The starting design is a nanobody of 122 residues, set against an HTH AraC/XylS-type domain-containing protein from an Acidobacteriota bacterium.

The target sequence: MDHRVEITIRSMTERMAEPLRMPGLADDVRLSPSRLSHLFIRETGVSPVRYLRMVRLGRAARLLDETVLSVKEVMAVVGCTDPSHFSRDFRRLHGAGPRAYRRRCRGPGRQTASAA

The starting nanobody: QVQLVESGGGVVQAGGSLRLSCAASGSISSYDIVAWYRQAPGNVRRLVAAIVSFDGYTNYEDSVRGRFTISRDNAENTVSLQMNSLKPEDTAIYYCNVRNVVPRPGEPPQSWGQGTQVTVSS

Structure prediction before any mutation:
Amino acid sequence: MDHRVEITIRSMTERMAEPLRMPGLADDVRLSPSRLSHLFIRETGVSPVRYLRMVRLGRAARLLDETVLSVKEVMAVVGCTDPSHFSRDFRRLHGAGPRAYRRRCRGPGRQTASAA
Amino acid sequence: QVQLVESGGGVVQAGGSLRLSCAASGSISSYDIVAWYRQAPGNVRRLVAAIVSFDGYTNYEDSVRGRFTISRDNAENTVSLQMNSLKPEDTAIYYCNVRNVVPRPGEPPQSWGQGTQVTVSS
């Protein structure tokens, strides 16, 4: 994989909560936005914008599974600001809405059983 | 660990068609990106086509655009590559690939099939 694409993916993973924009991502690797987009698509099959959305939704799933953060708190951590878009995209990617996803997983460190 | 099995490769005359299929041991729709790559002798493995699972968005290498079509069948749990108007330069081993952009703990970020040979003779 091209080193500049690897740097871009690392930036997405490490800084996903920030308002990452194509000009900034492209400048970090000394490319124009158009050239980064073309290179990124050739290397990964998807645009940087689509890839970032998937990174955020994937991290959100891990947080819902592994923590007690609310859906709103998870959104803030991963950099998603629109609840309706987040819930729709999350369902499309993971097969269930965020709350239903958490109930199914019974994430570590949270009481989910009704023992009483 | 998902297992991927490609089929449909073979020898075909230039101008002919082949349909490659990839069957998965787990749900293909649980992966973010499903793709076909190819490797000609002496070359690196390169992307041919990809499909994004959550919205069906597709991308193609320039040299195959308009000739190849990637598709998936969630009911059959397969991804396919319809290859039309084949040329000798399409001769390669074709590999199925699945990728998650945020891998689950203990899972590799991507998985590969064993490959299927496509040979296009003049």

Residues are numbered sequentially along each chain, without an antibody numbering scheme. Every structure and every effect on binding here is computed, not measured.

The nanobody uses all three CDR loops. In CDR1, Asp32 and Ile33 lie against the target's Met54. In CDR2, Phe54 rests among target residues Arg53, Met54, Arg92 and Leu93, Asp55 forms a salt bridge with the target's Arg50, and Asn59 hydrogen-bonds to the backbone of the target's Gly45. In CDR3, Val101 and Val102 cover target residues Tyr51, Met54, Val55 and Gly58. Each trial makes one or more swaps in the incumbent, the best design so far, and is compared with it.

Problem: What does D55L, in CDR2, do to the starting design?

Solution: Predicted affinity decreases. Leucine touches the target's Arg92 but cannot replace the salt bridge that Asp55 makes with the target's Arg50, which probably explains the loss. The binder's Ile33 also slips off the target's Met54. The starting design remains the incumbent.

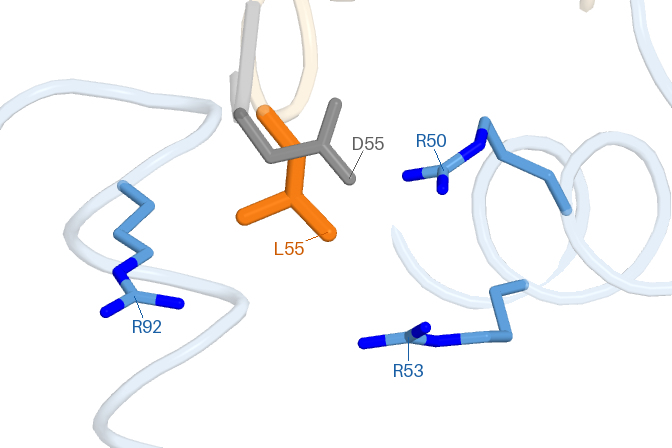
D55L near target residues Arg50, Arg53 and Arg92, with the old side chain gray, the new one orange and the target's residues blue. In every panel, a dashed line is a polar contact in that particular model; the text follows the consensus of the predictions, so the two can differ.

Problem: How do Y31L in CDR1, G56D in CDR2 and P109L in CDR3 fare together?

Solution: The design is predicted to bind more tightly, and all three swaps are carried forward. None of these positions holds a steady target contact before or after. Elsewhere, the binder's Arg99 reaches the target's Tyr51, while its Asn59 leaves the target's Ile41. The effect may be indirect, and no single swap can take the credit.

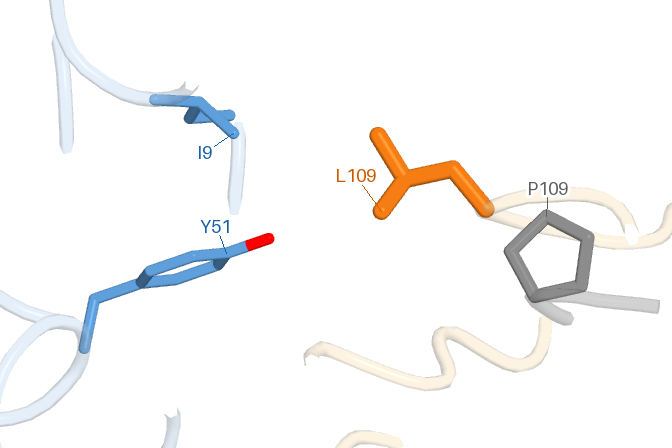
P109L with target residues Ile9 and Tyr51.

Problem: What follows from L109F, an aromatic ring in CDR3?

Solution: Predicted affinity is essentially unchanged. Neither leucine nor phenylalanine touches the target steadily here, so the extra bulk seems to find no use. Leu109 stays.

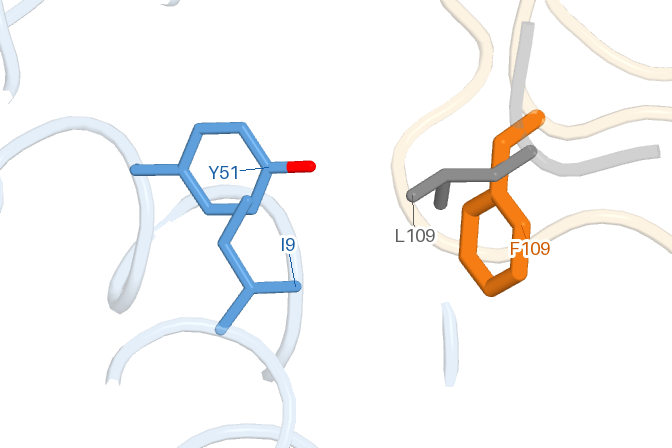
L109F with target residues Ile9 and Tyr51.

Problem: How does D55L fare in the present incumbent?

Solution: The variant is predicted to bind more weakly. Asp55 pairs with the target's Arg50 and touches its Arg92, whereas leucine merely leans on Arg50. The binder's Asn59 gains a hydrogen bond to the target's Gly45 backbone, but Ile33 again loses the target's Met54. Nonpolar contact with an arginine appears a poor substitute for charge pairing, and Asp55 is kept.

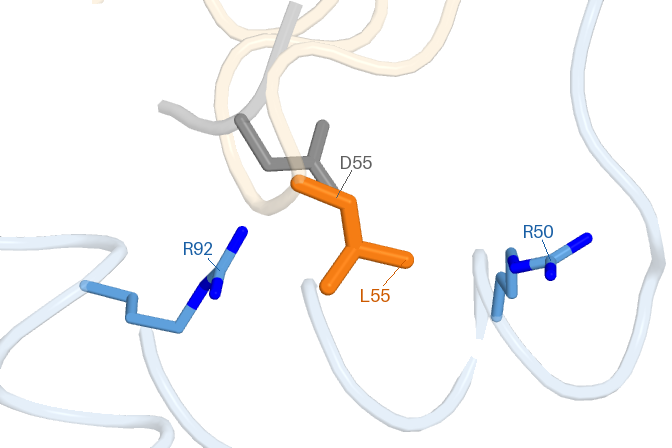
D55L beside target residues Arg50 and Arg92.

Problem: What happens with I33A, D55N and V101G, one swap in each CDR?

Solution: Predicted affinity decreases sharply, and the incumbent stands. The nanobody no longer settles into a reliable position, so its new contacts cannot be read. In the incumbent, Ile33 and Val101 both cover the target's Tyr51 and Met54, and Asp55 pairs with its Arg50. Removing so much hydrophobic surface along with the charge plausibly leaves too little to anchor the binder.

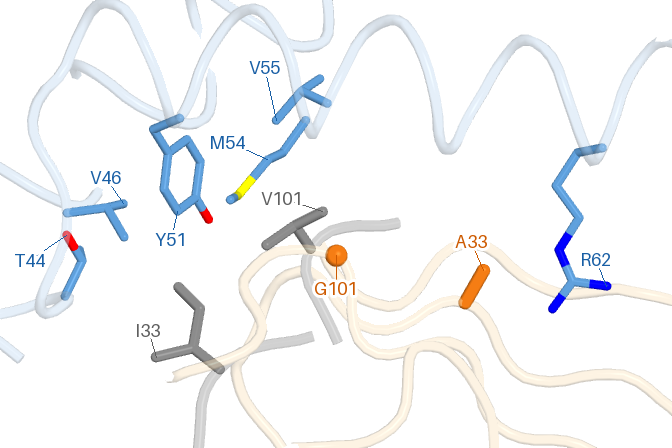
V101G and I33A with target residues including Val46, Tyr51, Met54 and Val55.

Problem: What comes of V101A, P103A and R104Y, all in CDR3?

Solution: This design is predicted to bind more weakly and is dropped. Ala101 keeps the target's Tyr51 and Met54 but falls short of its Val55, and Ala103 lacks Pro103's backbone hydrogen bond to the target's Arg62. Tyr104 lies against the target's Arg59 and Arg62, where Arg104 makes only glancing contact. That gain, with others at the binder's Leu31 and Arg99, apparently fails to offset the losses.

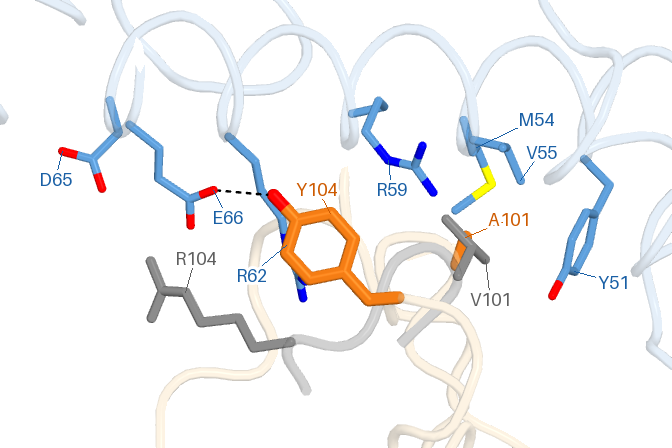
V101A and R104Y with target residues including Tyr51, Met54, Val55, Arg59 and Arg62.

Problem: Where do S29T in CDR1, D55L in CDR2 and V101P in CDR3 leave the design?

Solution: Predicted affinity holds about level, so the incumbent stays. Position 29 has no steady contact either way. Leu55 gives up the salt bridge, and Pro101 touches the target's Tyr51 and Met54 but not its Val55. The binder's Leu31 now reaches the target's Met54 and Leu93. Since D55L alone is unfavorable, something here seems to compensate, perhaps the proline.

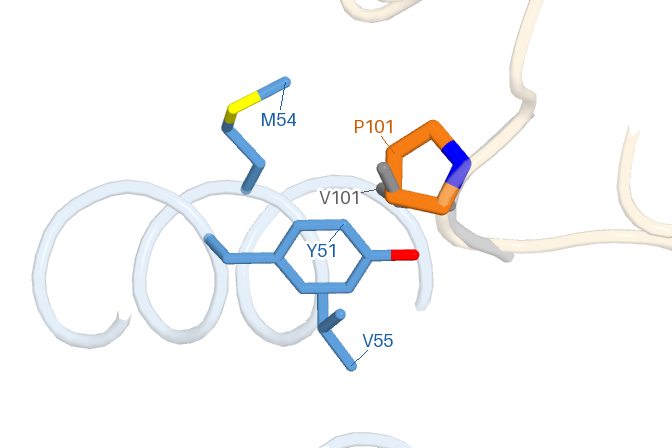
V101P against target residues Tyr51, Met54 and Val55.

Problem: What about N100R and V101P, neighbors in CDR3?

Solution: Predicted affinity increases, and both swaps enter the incumbent. Pro101 covers the target's Tyr51, Met54 and Val55 just as valine does, while Arg100 only grazes that tyrosine. The binder's Leu31 engages the target's Met54 and Leu93 as its Asp32 and Phe54 leave the methionine, and its Tyr57 gains a hydrogen bond to the target's Gly45 backbone. Proline restricts backbone motion and may hold the loop in a useful shape, though its share is not isolated.

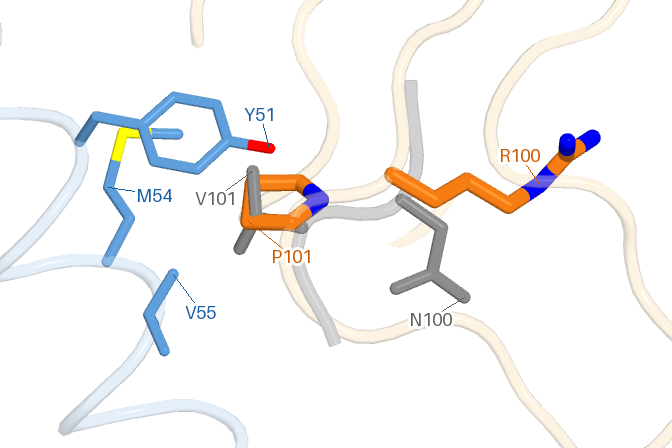
V101P and N100R with target residues Tyr51, Met54 and Val55.

Problem: How does the design respond to F54Q in CDR2 with P101Y and V102Y in CDR3?

Solution: It is predicted to bind more weakly, and the swaps are discarded. Gln54 trades the target's Leu57 for its Met54. Tyr101 meets the same partners as proline, while Tyr102 shifts from the target's Val55 toward its Arg59 and Arg62. The binder's Arg104 also comes close to the target's Arg62, so repulsion between positive charges may contribute.

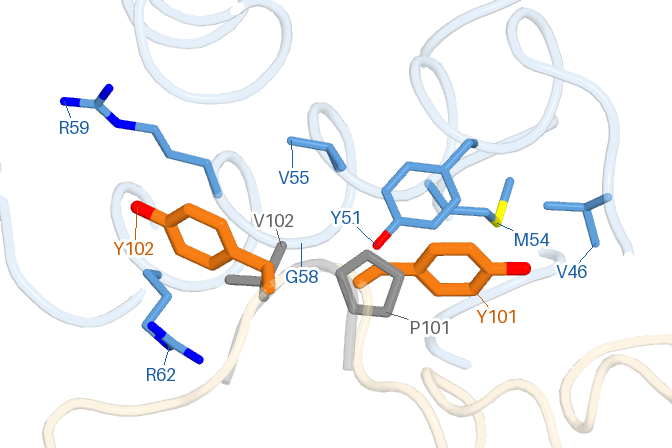
V102Y and P101Y with target residues including Tyr51, Met54, Val55, Arg59 and Arg62.

Problem: What is the effect of L31F and I33F in CDR1?

Solution: A large decrease in predicted affinity leaves the incumbent in place. Leu31 nestles against the target's Met54, Leu57 and Leu93, but Phe31 finds no steady partner. Ile33 spans the target's Val46, Tyr51 and Met54, but Phe33 only brushes its Thr44. The side chains are still hydrophobic, so the likely trouble is shape: rigid rings seem to fit poorly where branched chains sit.

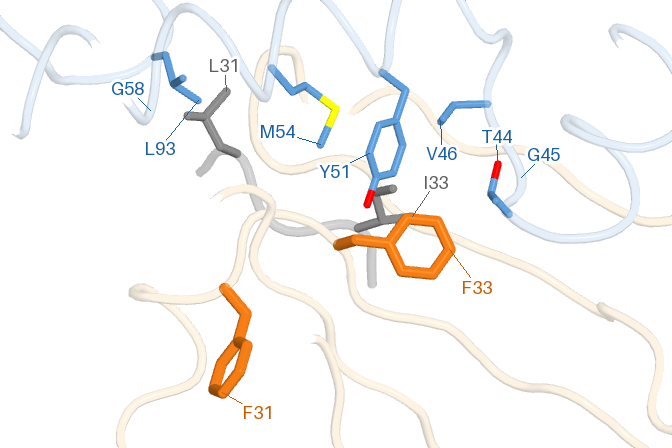
L31F and I33F with target residues including Thr44, Val46, Tyr51, Met54 and Leu93.

Problem: How do L31V in CDR1 and F54R and N59D in CDR2 fare?

Solution: Predicted affinity decreases, and none is kept. The shorter Val31 leaves the target's Met54, Leu57 and Leu93 for its Gly58. Arg54 keeps the target's Leu93 and adds His94 but loses Leu57, while position 59 remains marginal. The binder's Ser30 gains a hydrogen bond to the target's His94. Thinner hydrophobic cover, or a positive charge on this arginine-rich surface, could account for the decrease.

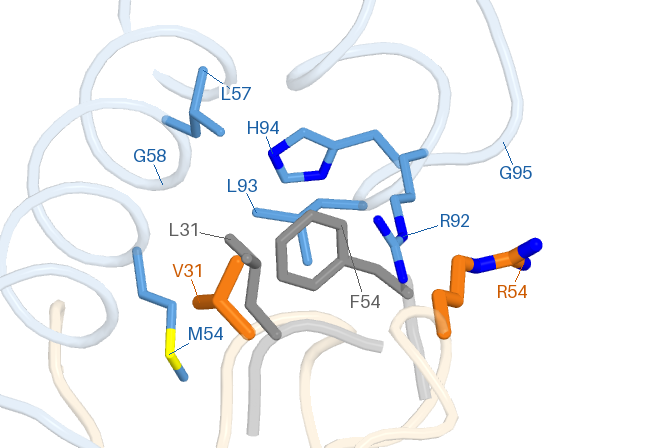
F54R and L31V with target residues including Leu57, Gly58, Leu93 and His94.

Problem: What results from L31Y in CDR1 with V52E and D55L in CDR2?

Solution: The variant is predicted to bind far more weakly and is set aside. Tyr31 loses leucine's contacts. Glu52 takes over the salt bridge to the target's Arg50 that Leu55 cannot make, but it also lies against the target's nonpolar Val46 and Met54, probably a costly place for a charge. The binder's Tyr57 loses its hold on the target's Gly45 and Val46. A salt bridge alone does not rescue this combination.

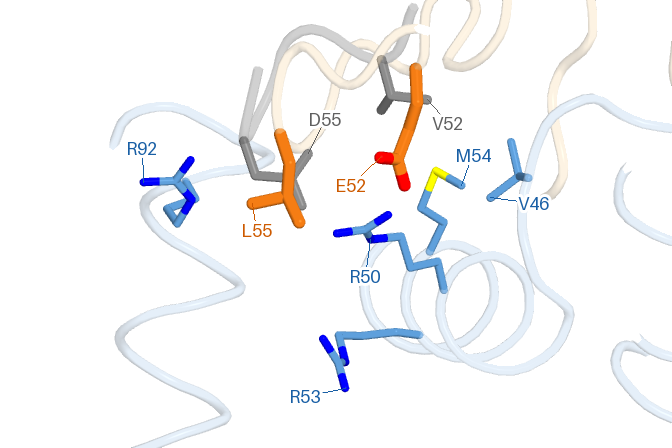
V52E and D55L with target residues including Val46, Arg50, Met54 and Arg92.

Problem: What do S30W and L31W in CDR1 and V102W in CDR3 bring?

Solution: Predicted affinity decreases, so the incumbent remains. Trp30 reaches the target's His94, and Trp102 extends to its Thr13, Met16 and Arg59. However, Trp102 lacks valine's contact with the target's Val55 and backbone hydrogen bond to its Arg62, and Trp31 only skims the target's Met54 and Gly58. New contacts at the rim seem not to repay a looser fit at the center.

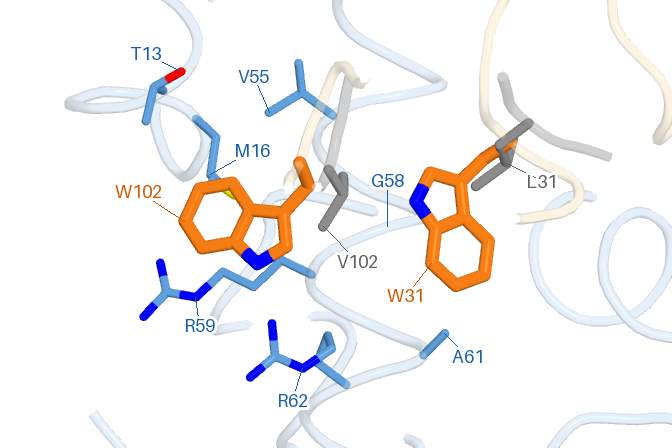
V102W and L31W with target residues including Thr13, Met16, Gly58, Arg59 and Arg62.

Problem: What happens when L31V in CDR1 is paired with F54N in CDR2?

Solution: There is little change in predicted affinity, and the incumbent is retained. Val31 touches the target's Gly58 and Leu93, while Asn54 makes no steady contact in place of phenylalanine's with the target's Leu57 and Leu93. The binder's Ser30 gains a hydrogen bond to the target's His94. The contacts do not fully explain this tolerance, but the ring at position 54 appears dispensable here.

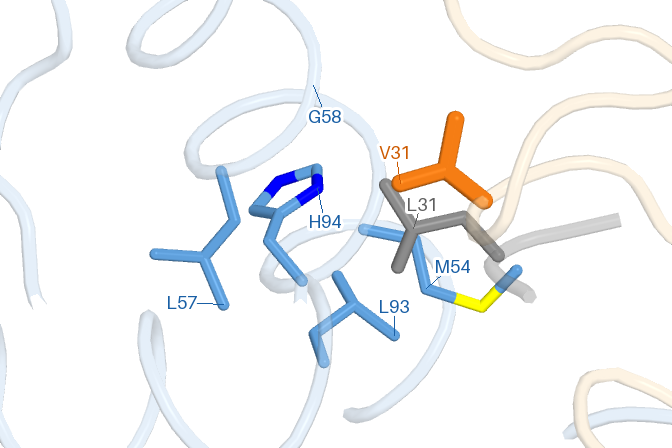
L31V with target residues including Met54, Leu57, Gly58 and Leu93.

Problem: What follows from S30Y in CDR1 and P101V in CDR3?

Solution: Predicted affinity decreases steeply, and both swaps are dropped. Tyr30 makes fuller contact than serine with the target's Leu93, and Val101 touches the same residues as proline. Yet the binder's Tyr57 and Val102 lose their hydrogen bonds to the target's Gly45 and Arg62, respectively. This would fit proline organizing the loop, but the bulky Tyr30 could equally be shifting the binder.

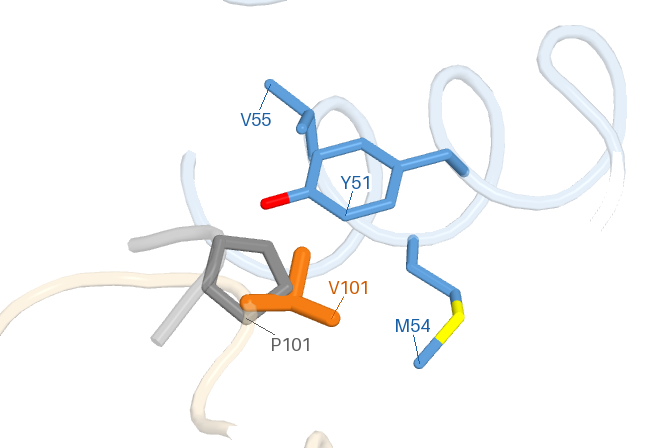
P101V against target residues Tyr51, Met54 and Val55.

Problem: How does L31V in CDR1 combine with A50S and V52F in CDR2?

Solution: The design is predicted to bind much more weakly and is not kept. Val31 retains only the target's Leu93. Ser50 adds a hydrogen bond to the target's Gly45 backbone, and Phe52 extends from the target's Met54 to its Val46 and Arg50. Meanwhile the binder's Tyr57 loses its bond to that glycine, and Val102 and Pro103 lose their backbone bonds to the target's Arg62. Added bulk in CDR2 may be tilting the nanobody.

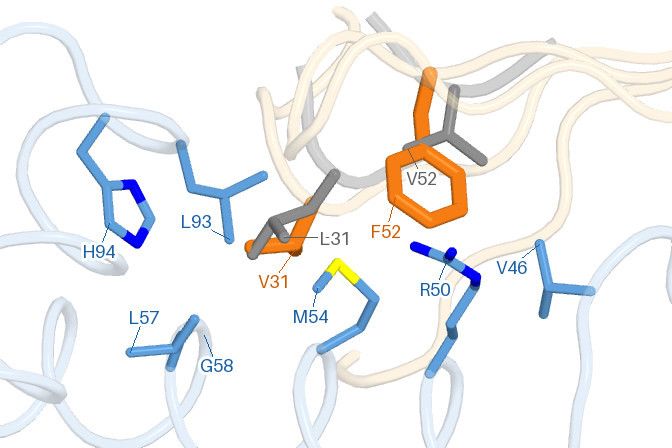
L31V and V52F with target residues including Val46, Arg50, Met54 and Leu93.

Problem: What does R99I, in CDR3, do by itself?

Solution: The nanobody is predicted to bind more tightly, and this becomes the incumbent. Ile99 keeps arginine's contacts with the target's Thr44 and Tyr51, while the target's Met1 now meets the binder's Leu109 instead. Framework residue Tyr37 gains a hydrogen bond to the target's Arg42 backbone, though the binder's Pro101 leaves the target's Val55. A compact, uncharged side chain probably suits this spot better, since it can be buried without stripping water from a charge.

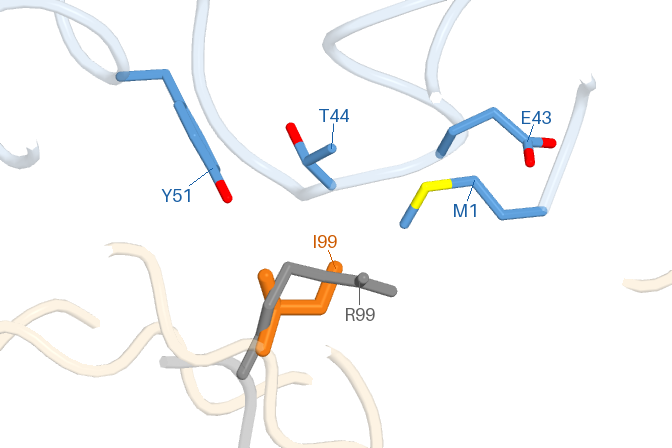
R99I with target residues Met1, Glu43, Thr44 and Tyr51.

Problem: What comes of Y57V in CDR2 and P101A in CDR3?

Solution: Predicted affinity decreases greatly, and the incumbent holds. Val57 keeps the target's Arg50 but loses its Val46, and Ala101 keeps the target's Met54 but loses its Tyr51. The binder also loses Tyr37's hydrogen bond and a salt bridge from Asp55 to the target's Arg53. Trimming both side chains seems to loosen the wider interface.

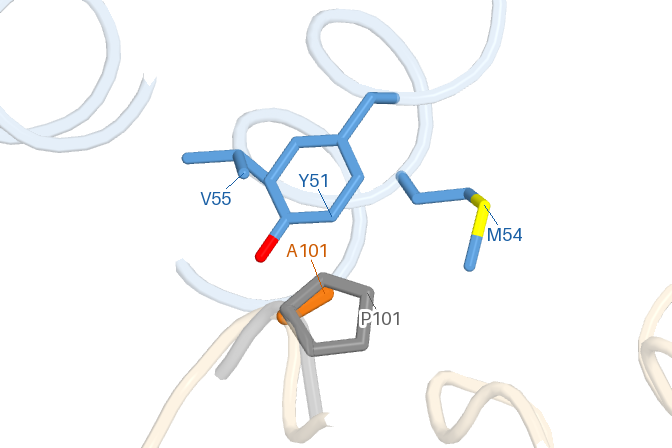
P101A against target residues Tyr51, Met54 and Val55.

The best design overall carries Y31L, G56D, R99I, N100R, V101P and P109L. It is predicted to bind far more tightly than the starting design, with a confidently modelled interface.

Its sequence: QVQLVESGGGVVQAGGSLRLSCAASGSISSLDIVAWYRQAPGNVRRLVAAIVSFDDYTNYEDSVRGRFTISRDNAENTVSLQMNSLKPEDTAIYYCNVIRPVPRPGEPLQSWGQGTQVTVSS

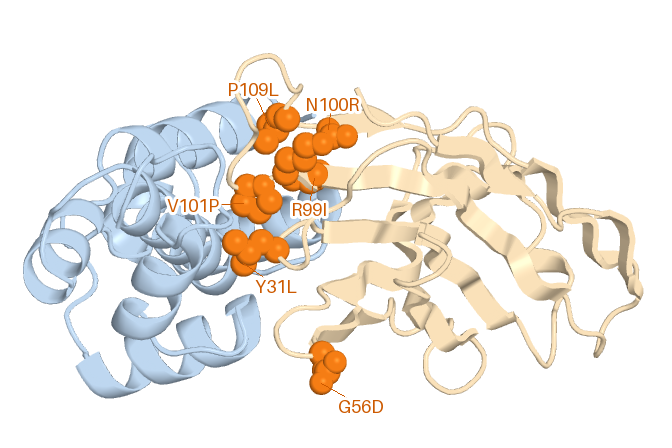
The whole final complex, with the target pale blue, the binder pale orange and the side chains that differ from the start as orange spheres.

The predictions favor a binder that covers the target's hydrophobic patch around Val46, Tyr51 and Met54 with compact nonpolar side chains: Ile33, Val52, Ile99 and Pro101, with Leu31 reaching across to the target's Leu93. Around that center, they favor a negative charge at binder position 55 facing the target's Arg50 and Arg53, and Tyr57 lying over the target's Val46. Hydrogen bonds line the edges, from the binder's Tyr37 and Asn59 to the target backbone at Arg42, Glu43 and Gly45, and from the backbone of its Val102 and Pro103 to the target's Arg62.

The clearest single-swap evidence supports isoleucine over arginine at binder position 99 and aspartate over leucine at 55. Combined swaps suggest avoiding aromatic bulk at 31, 33, 52 and 102, a charge at 52, and alanine or glycine at 101, while position 54 shows some latitude. Overall, the predictions favor a close nonpolar fit that preserves the surrounding polar contacts over larger side chains that simply reach more of the target.